Engineer: The target is a bacterial RelE/ParE family toxin: MDAEPPKLQARFYRTARGNEPVREWLKSFPKKDKKRIGEDISTIQFGWPVGYPTCRPLAHGIWEARTHLDDVIAQVYFFVAGDTMYLLHGIIKKTQETPKAAIDLARSRKQEIESELAKLRKRLGDKA

The starting nanobody, numbered sequentially like the target, is: QVQLVESGGGLVQAGGSLRLSCAASGRTSSLYIMGWFRQAPGKEREIVGAIMLRFGVVYYADSVRGRVTISRDYAQNTVYLQMNSLKPEDTAVYYCAALTIEGARDDRPPGDFDYWGQGTQVTVSS

The predicted pose of the binder on its target:
Amino acid sequence: MDAEPPKLQARFYRTARGNEPVREWLKSFPKKDKKRIGEDISTIQFGWPVGYPTCRPLAHGIWEARTHLDDVIAQVYFFVAGDTMYLLHGIIKKTQETPKAAIDLARSRKQEIESELAKLRKRLGDKA
Amino acid sequence: QVQLVESGGGLVQAGGSLRLSCAASGRTSSLYIMGWFRQAPGKEREIVGAIMLRFGVVYYADSVRGRVTISRDYAQNTVYLQMNSLKPEDTAVYYCAALTIEGARDDRPPGDFDYWGQGTQVTVSS
């Protein structure tokens, strides 16, 4: 009996210098909180598509994953391309409002990834 | 000059898993894309999947959708292809290939990469 694979694999956005801001942001959390965030991301990976309360769609194809920590909410912005969810940006929200600057950054990072994916597909001659 | 060395091929039963490795050596800072291709006897070589090294963006062919994952070890300049739920149709020689930044400027046929490994045989028995 085969273990069922996740519907999505998760990948971190990488900067031009090779840094992965969401990975470093996650490292800043205590082990307990990091585990809670990872469990919610895993839920998305295995059950995609996933809606409220774990995920909600935002404008421009951006999704928000929410994890309730003791006193705050951790929010991870991502988008999905093919079989892959790309983790774009993470913030701590002490209120329910979604900061515009965080969404703009996630959108910018999504555009970078989409540009690179288009270049990759061109080099491979892919037609699904 | 870059050299690519594949390893991890072998015989596996249908439904099994296999992890291929591609170790890159030489002037690896010039590499832009690394990919996995395969060729079964009597068939044309086909893409399996690829990764853009700078941004970590990945592509997987529809024939392997949901069954493969590309990962990399940045410290060892190694790219991996994890293959799960293998089928007899996956039987082929698997090649690692790399495209340089300079090669990406050329107007080349799709799948025309600068460096190729020697290949590793994957055989999936029914």

How does it sit?

Analyst: Every structure and outcome here is computed, not measured. CDR2 and nearby framework lie against the target's strand residues Gln9, Arg11 and Tyr86 and its helix from Ile113 to Leu124. CDR3 gathers around the target's Arg123.

Engineer: Take valine 58 to serine and arginine 108 to glutamate. Val58 touches the target's Arg11, Thr84 and Tyr86; Arg108 grazes its Arg123. Does the modelled complex tighten or loosen?

Analyst: It loosens greatly, and no reliable pose emerges. Serine may be too small and polar for valine's seat, but either substitution could be responsible.

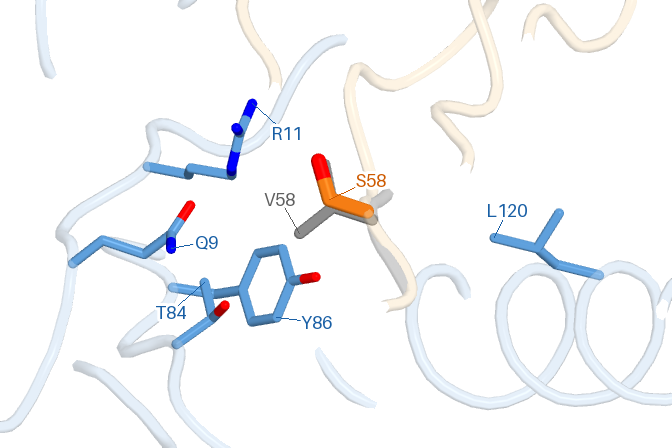
Valine 58 to serine, overlaid on the starting pose near target Arg11, Thr84 and Tyr86, with old side chains gray, new orange and target residues blue. Dashes in these pictures mark polar contacts in a single prediction; only those that persist from model to model count as bonds in the text.

Engineer: What do isoleucine 33 to tyrosine and glycine 56 to leucine do to predicted affinity? Ile33 rests on the target's Leu120 and Arg123; Gly56 skims its Arg11, Arg14 and Tyr86.

Analyst: They lower it sharply. Tyr33 keeps both partners and Leu56 meets target Arg14, but binder Arg54 loses its hydrogen bond there. Added bulk may displace CDR2.

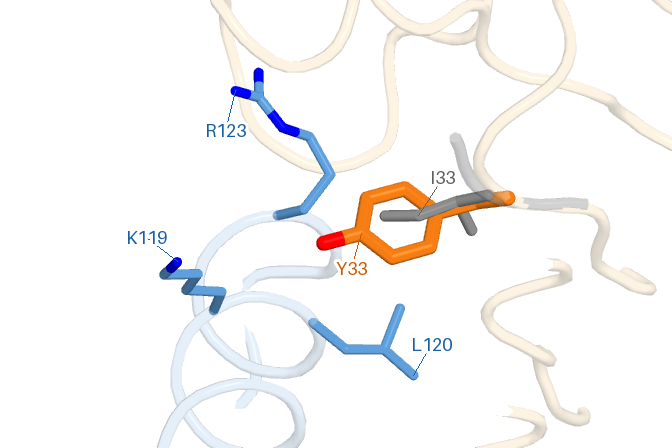
Isoleucine 33 to tyrosine, beside target Leu120 and Arg123.

Engineer: Is methionine 52 to asparagine, phenylalanine 55 to glycine and arginine 108 to lysine predicted to bind more or less avidly? Met52 and Phe55 touch the target's Glu116, Met52 also Leu120; Arg108 brushes Arg123.

Analyst: About equally, so the incumbent stays. Asn52 hydrogen-bonds to target Glu116, perhaps offsetting lost packing. Lys108 gains a backbone bond to target Arg123 as binder Ala104 and Asp106 lose theirs.

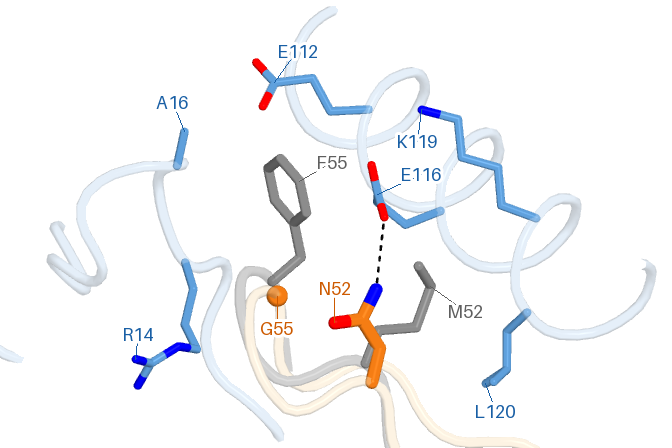
Methionine 52 to asparagine and phenylalanine 55 to glycine, near target Arg14 and Glu116.

Engineer: With tyrosine 32 to valine, arginine 108 to lysine and proline 110 to isoleucine, is the modelled binder less sticky? Tyr32 grazes the target's Glu116 and Lys119, Arg108 its Arg123, and Pro110 rests on Gly125.

Analyst: Yes, less sticky. Val32 loses steady contact, Lys108 only grazes, and Ile110 shifts to target Leu124. Proline may have helped shape CDR3.

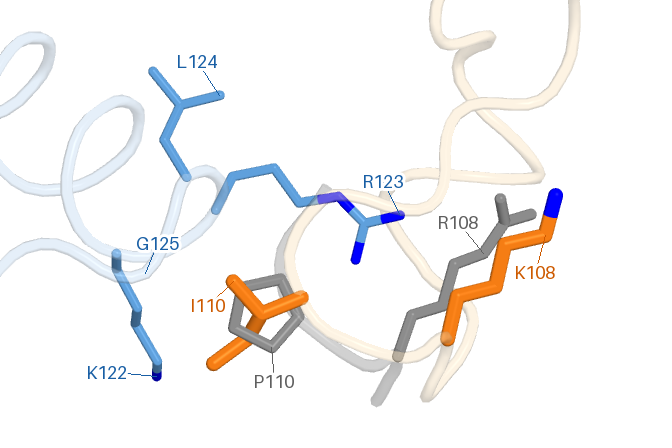
Proline 110 to isoleucine and arginine 108 to lysine, near target Arg123 to Gly125.

Engineer: Would valine 58 to proline, tyrosine 59 to leucine and arginine 105 to lysine improve our predicted hit? Val58 meets the target's Arg11, Thr84 and Tyr86; Tyr59 covers Leu120, Arg121 and Leu124 and bonds to Asp126; Arg105 skims Arg123.

Analyst: No, a large setback. The hydrogen bonds to target Tyr86 and Asp126 vanish, probably because proline lacks a backbone NH and leucine a hydroxyl.

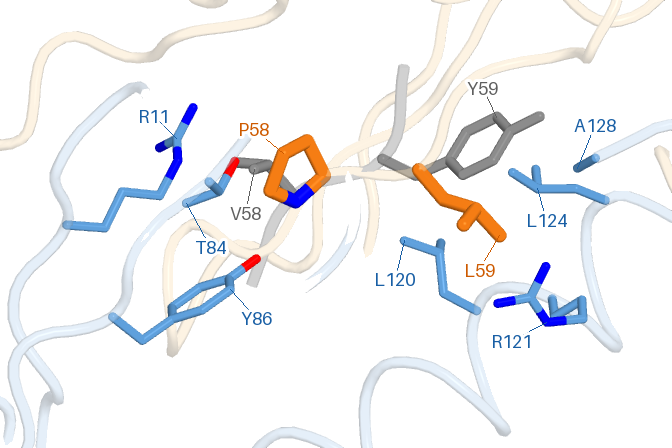
Tyrosine 59 to leucine and valine 58 to proline, near target Arg11, Tyr86 and Leu124.

Engineer: Do alanine 50 to valine and glycine 56 to alanine tighten or loosen the model? Ala50 touches the target's Leu124; Gly56 skims Arg11, Arg14 and Tyr86.

Analyst: They loosen it. Ala56 adds no contact. Val50 reaches target Leu120 too, but binder Ile33 leaves target Arg123, suggesting crowding.

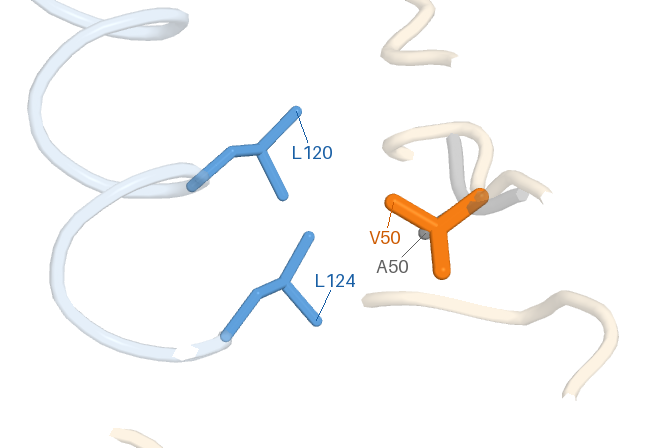
Alanine 50 to valine, beside target Leu120 and Leu124.

Engineer: What about predicted affinity with glycine 56 to isoleucine and glycine 111 to leucine? Gly56 lies by the target's Arg11 and Arg14; Gly111 bonds to Arg123, backbone to backbone.

Analyst: It falls. Leu111 keeps that bond and adds target Leu124, while Ile56 meets target Arg14. The contacts don't explain the drop, though a greasy group may suit those arginines poorly.

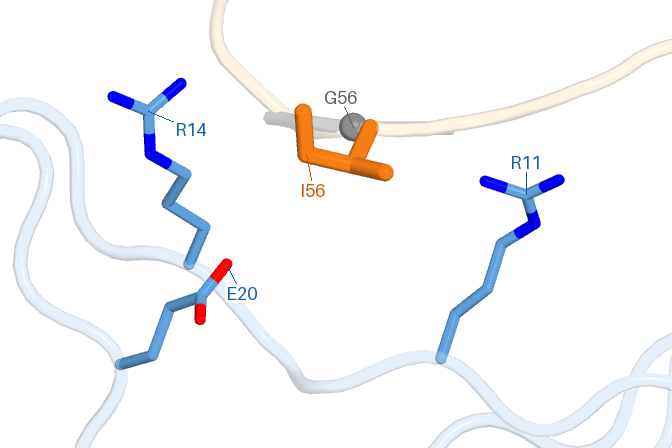
Glycine 56 to isoleucine, near target Arg11, Arg14 and Glu20.

Engineer: Consider glycine 56 to aspartate and leucine 99 to aspartate. Gly56 skims those same arginines; Leu99 leans on the target's Arg123. More or less avid in the model?

Analyst: More avid, and this mutant becomes the incumbent. Asp56 forms a salt bridge with target Arg11, despite the target's Glu20 nearby, and Asp99 forms one with Arg123. Charge pairing probably helps, though the shares can't be separated.

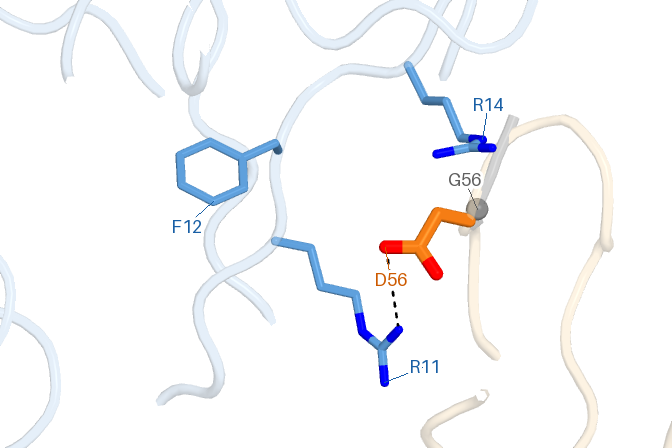
Glycine 56 to aspartate, beside target Arg11 and Arg14.

Engineer: Do valine 58 to isoleucine and proline 110 to arginine make it less sticky, by prediction? Val58 holds the target's Arg11, Thr84 and Tyr86; Pro110 touches Gly125.

Analyst: Yes, much less. Arg110 bonds to the backbone of target Lys122, but Ile58 keeps only target Arg11, and binder Pro109 loses a bond to target Arg123. Both sites may need a precise shape.

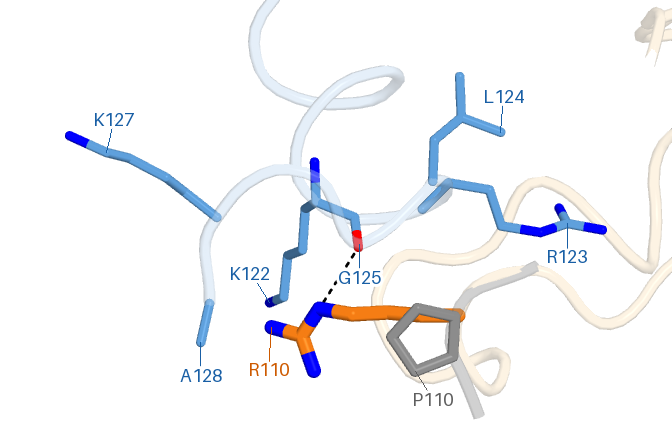
Proline 110 to arginine, near target Lys122, Arg123 and Gly125.

Engineer: Would methionine 52 to tyrosine and tyrosine 59 to phenylalanine improve the predicted hit? Met52 touches the target's Glu116 and Leu120; Tyr59 lies along the helix, bonded to Asp126.

Analyst: No, a setback. Tyr52 adds target Lys119, but Phe59 loses target Asp126, which suggests the hydroxyl matters.

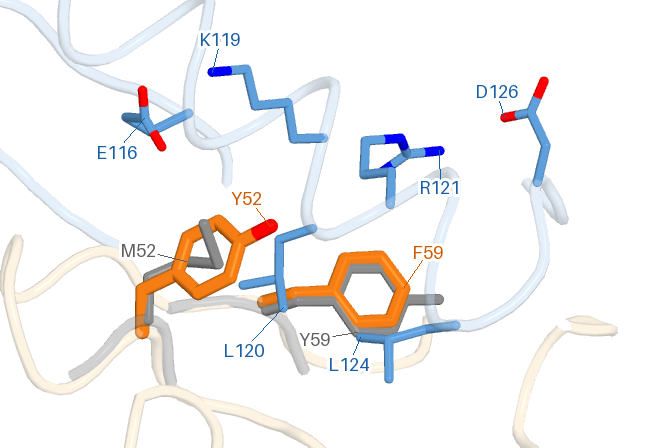
Tyrosine 59 to phenylalanine and methionine 52 to tyrosine, near target Glu116, Leu120 and Asp126.

Engineer: Take methionine 52 to asparagine, valine 57 to isoleucine and phenylalanine 113 to leucine. Met52 touches the target's Glu116 and Leu120, Val57 its Glu116 and Leu117, and Phe113 its Arg123 and Leu124. Is the modelled complex tighter or looser?

Analyst: Tighter, so all three carry forward. Asn52 and Leu113 make only glancing contact, while Ile57 reaches target Ile113 and binder Tyr59 gains target Leu117. Fuller hydrophobic packing on the helix is a plausible reason.

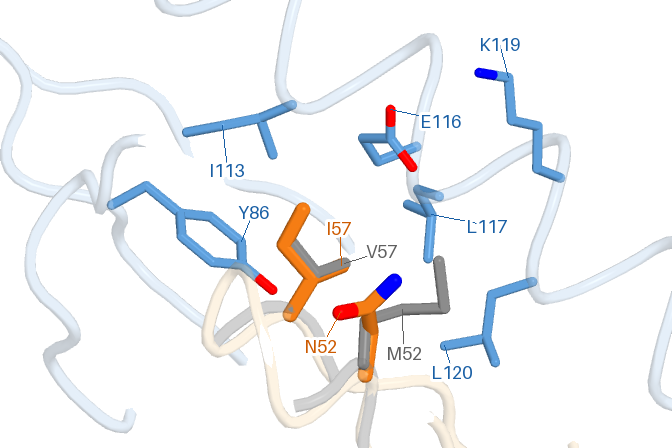
Valine 57 to isoleucine and methionine 52 to asparagine, near target Ile113, Glu116 and Leu117.

Engineer: What do alanine 50 to proline and leucine 113 to phenylalanine do to computed affinity? Ala50 rests on the target's Leu124; Leu113 grazes Arg123.

Analyst: They lower it greatly. Phe113 regains its contacts, but binder Tyr59 loses target Leu120 and Leu124. Earlier incumbents tolerate Phe113, so I suspect proline distorts the binder's strand.

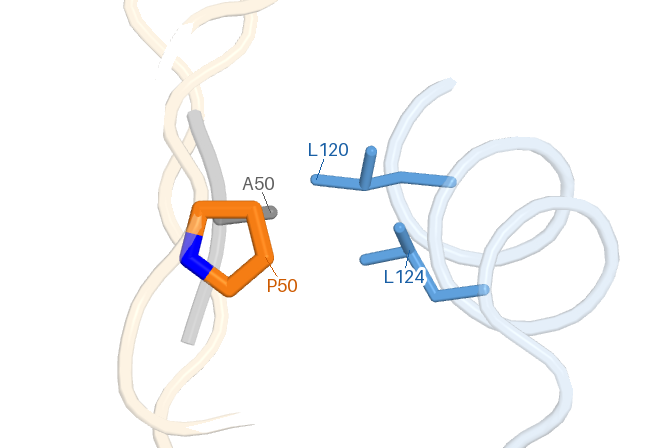
Alanine 50 to proline, beside target Leu120 and Leu124.

Engineer: Is isoleucine 57 to valine, tyrosine 59 to lysine and aspartate 106 to glycine predicted to be more or less avid? Ile57 and Tyr59 span the target's helix from Ile113 to Leu124; Asp106 brushes its Lys122.

Analyst: Less avid. Lys59 forms a salt bridge with target Asp126 but gives up Leu117 and Leu124, and Val57 loses target Ile113. Charge apparently cannot replace that packing.

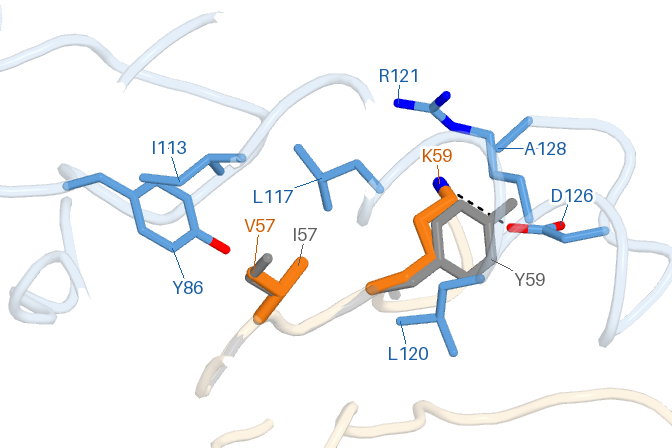
Tyrosine 59 to lysine and isoleucine 57 to valine, near target Ile113, Leu117 and Asp126.

Engineer: With phenylalanine 55 to arginine and glutamate 102 to aspartate, is the modelled binder less sticky? Phe55 touches the target's Thr15, Ala16 and Glu116; Glu102 has no steady partner.

Analyst: No, stickier, making this the incumbent. Arg55 forms a salt bridge with target Glu112 and bonds to the backbone of Arg14. Asp102 also lacks a partner, so arginine is the likelier cause.

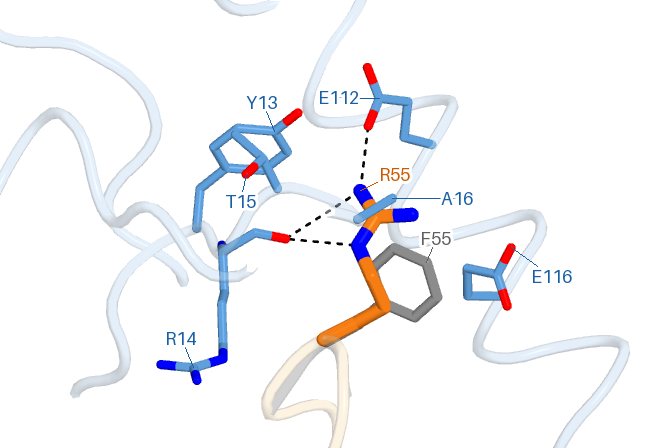
Phenylalanine 55 to arginine, near target Arg14, Ala16 and Glu112.

Engineer: Would asparagine 52 to glutamate and leucine 53 to threonine improve the predicted hit? Asn52 skims the target's Glu116 and Leu120, Leu53 its Arg14.

Analyst: No, a setback. Thr53 gains a backbone bond to target Arg14 as binder Arg54 loses one. Glu52 sits near target Glu116, where like charges probably repel.

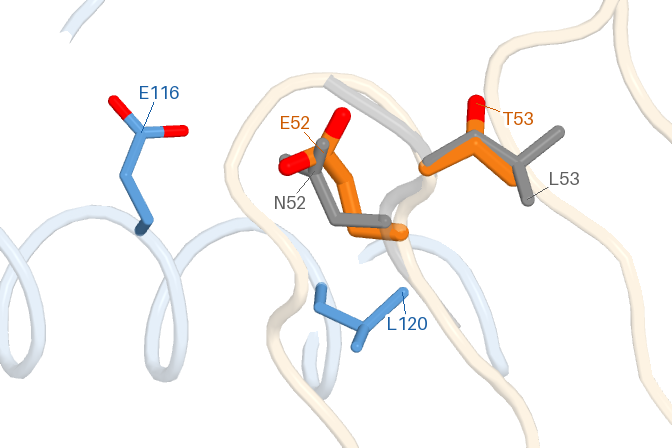
Asparagine 52 to glutamate and leucine 53 to threonine, near target Glu116 and Leu120.

Engineer: Which design is best overall?

Analyst: The incumbent carrying Asn52, Arg55, Asp56, Ile57, Asp99, Asp102 and Leu113. It is predicted to bind far better than the start, with a confidently modelled interface: QVQLVESGGGLVQAGGSLRLSCAASGRTSSLYIMGWFRQAPGKEREIVGAINLRRDIVYYADSVRGRVTISRDYAQNTVYLQMNSLKPEDTAVYYCAADTIDGARDDRPPGDLDYWGQGTQVTVSS

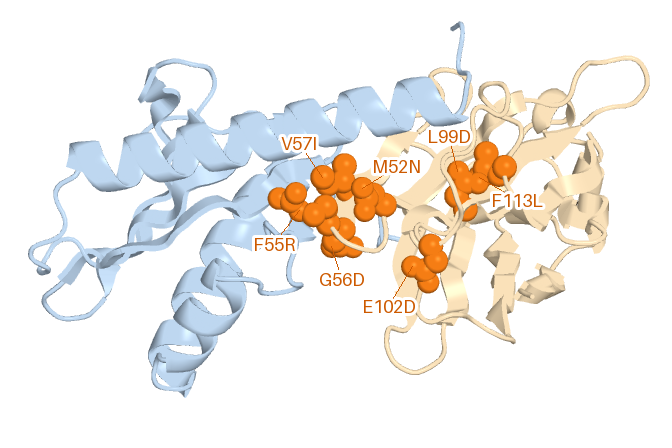
The final complex, with target pale blue, binder pale orange and changed side chains as orange spheres.

Engineer: So what does this target want?

Analyst: The predictions favor complementary charges around a hydrophobic center, though substitutions always come in groups, so individual credit is inferred. Binder Asp56 pairs with target Arg11, Asp99 with target Arg123, and Arg55 with target Glu112. Binder Ile57 and Tyr59 cover the target's helix, with the tyrosine hydroxyl reaching its Asp126, while Val58 fits against its strands and the CDR3 backbone holds its Arg123.

In the binder, they favor keeping Ile33, a small Ala50 and Pro110. They disfavor greasy side chains at 56, negative charge at 52, proline at 50, and replacing Val58 or Tyr59.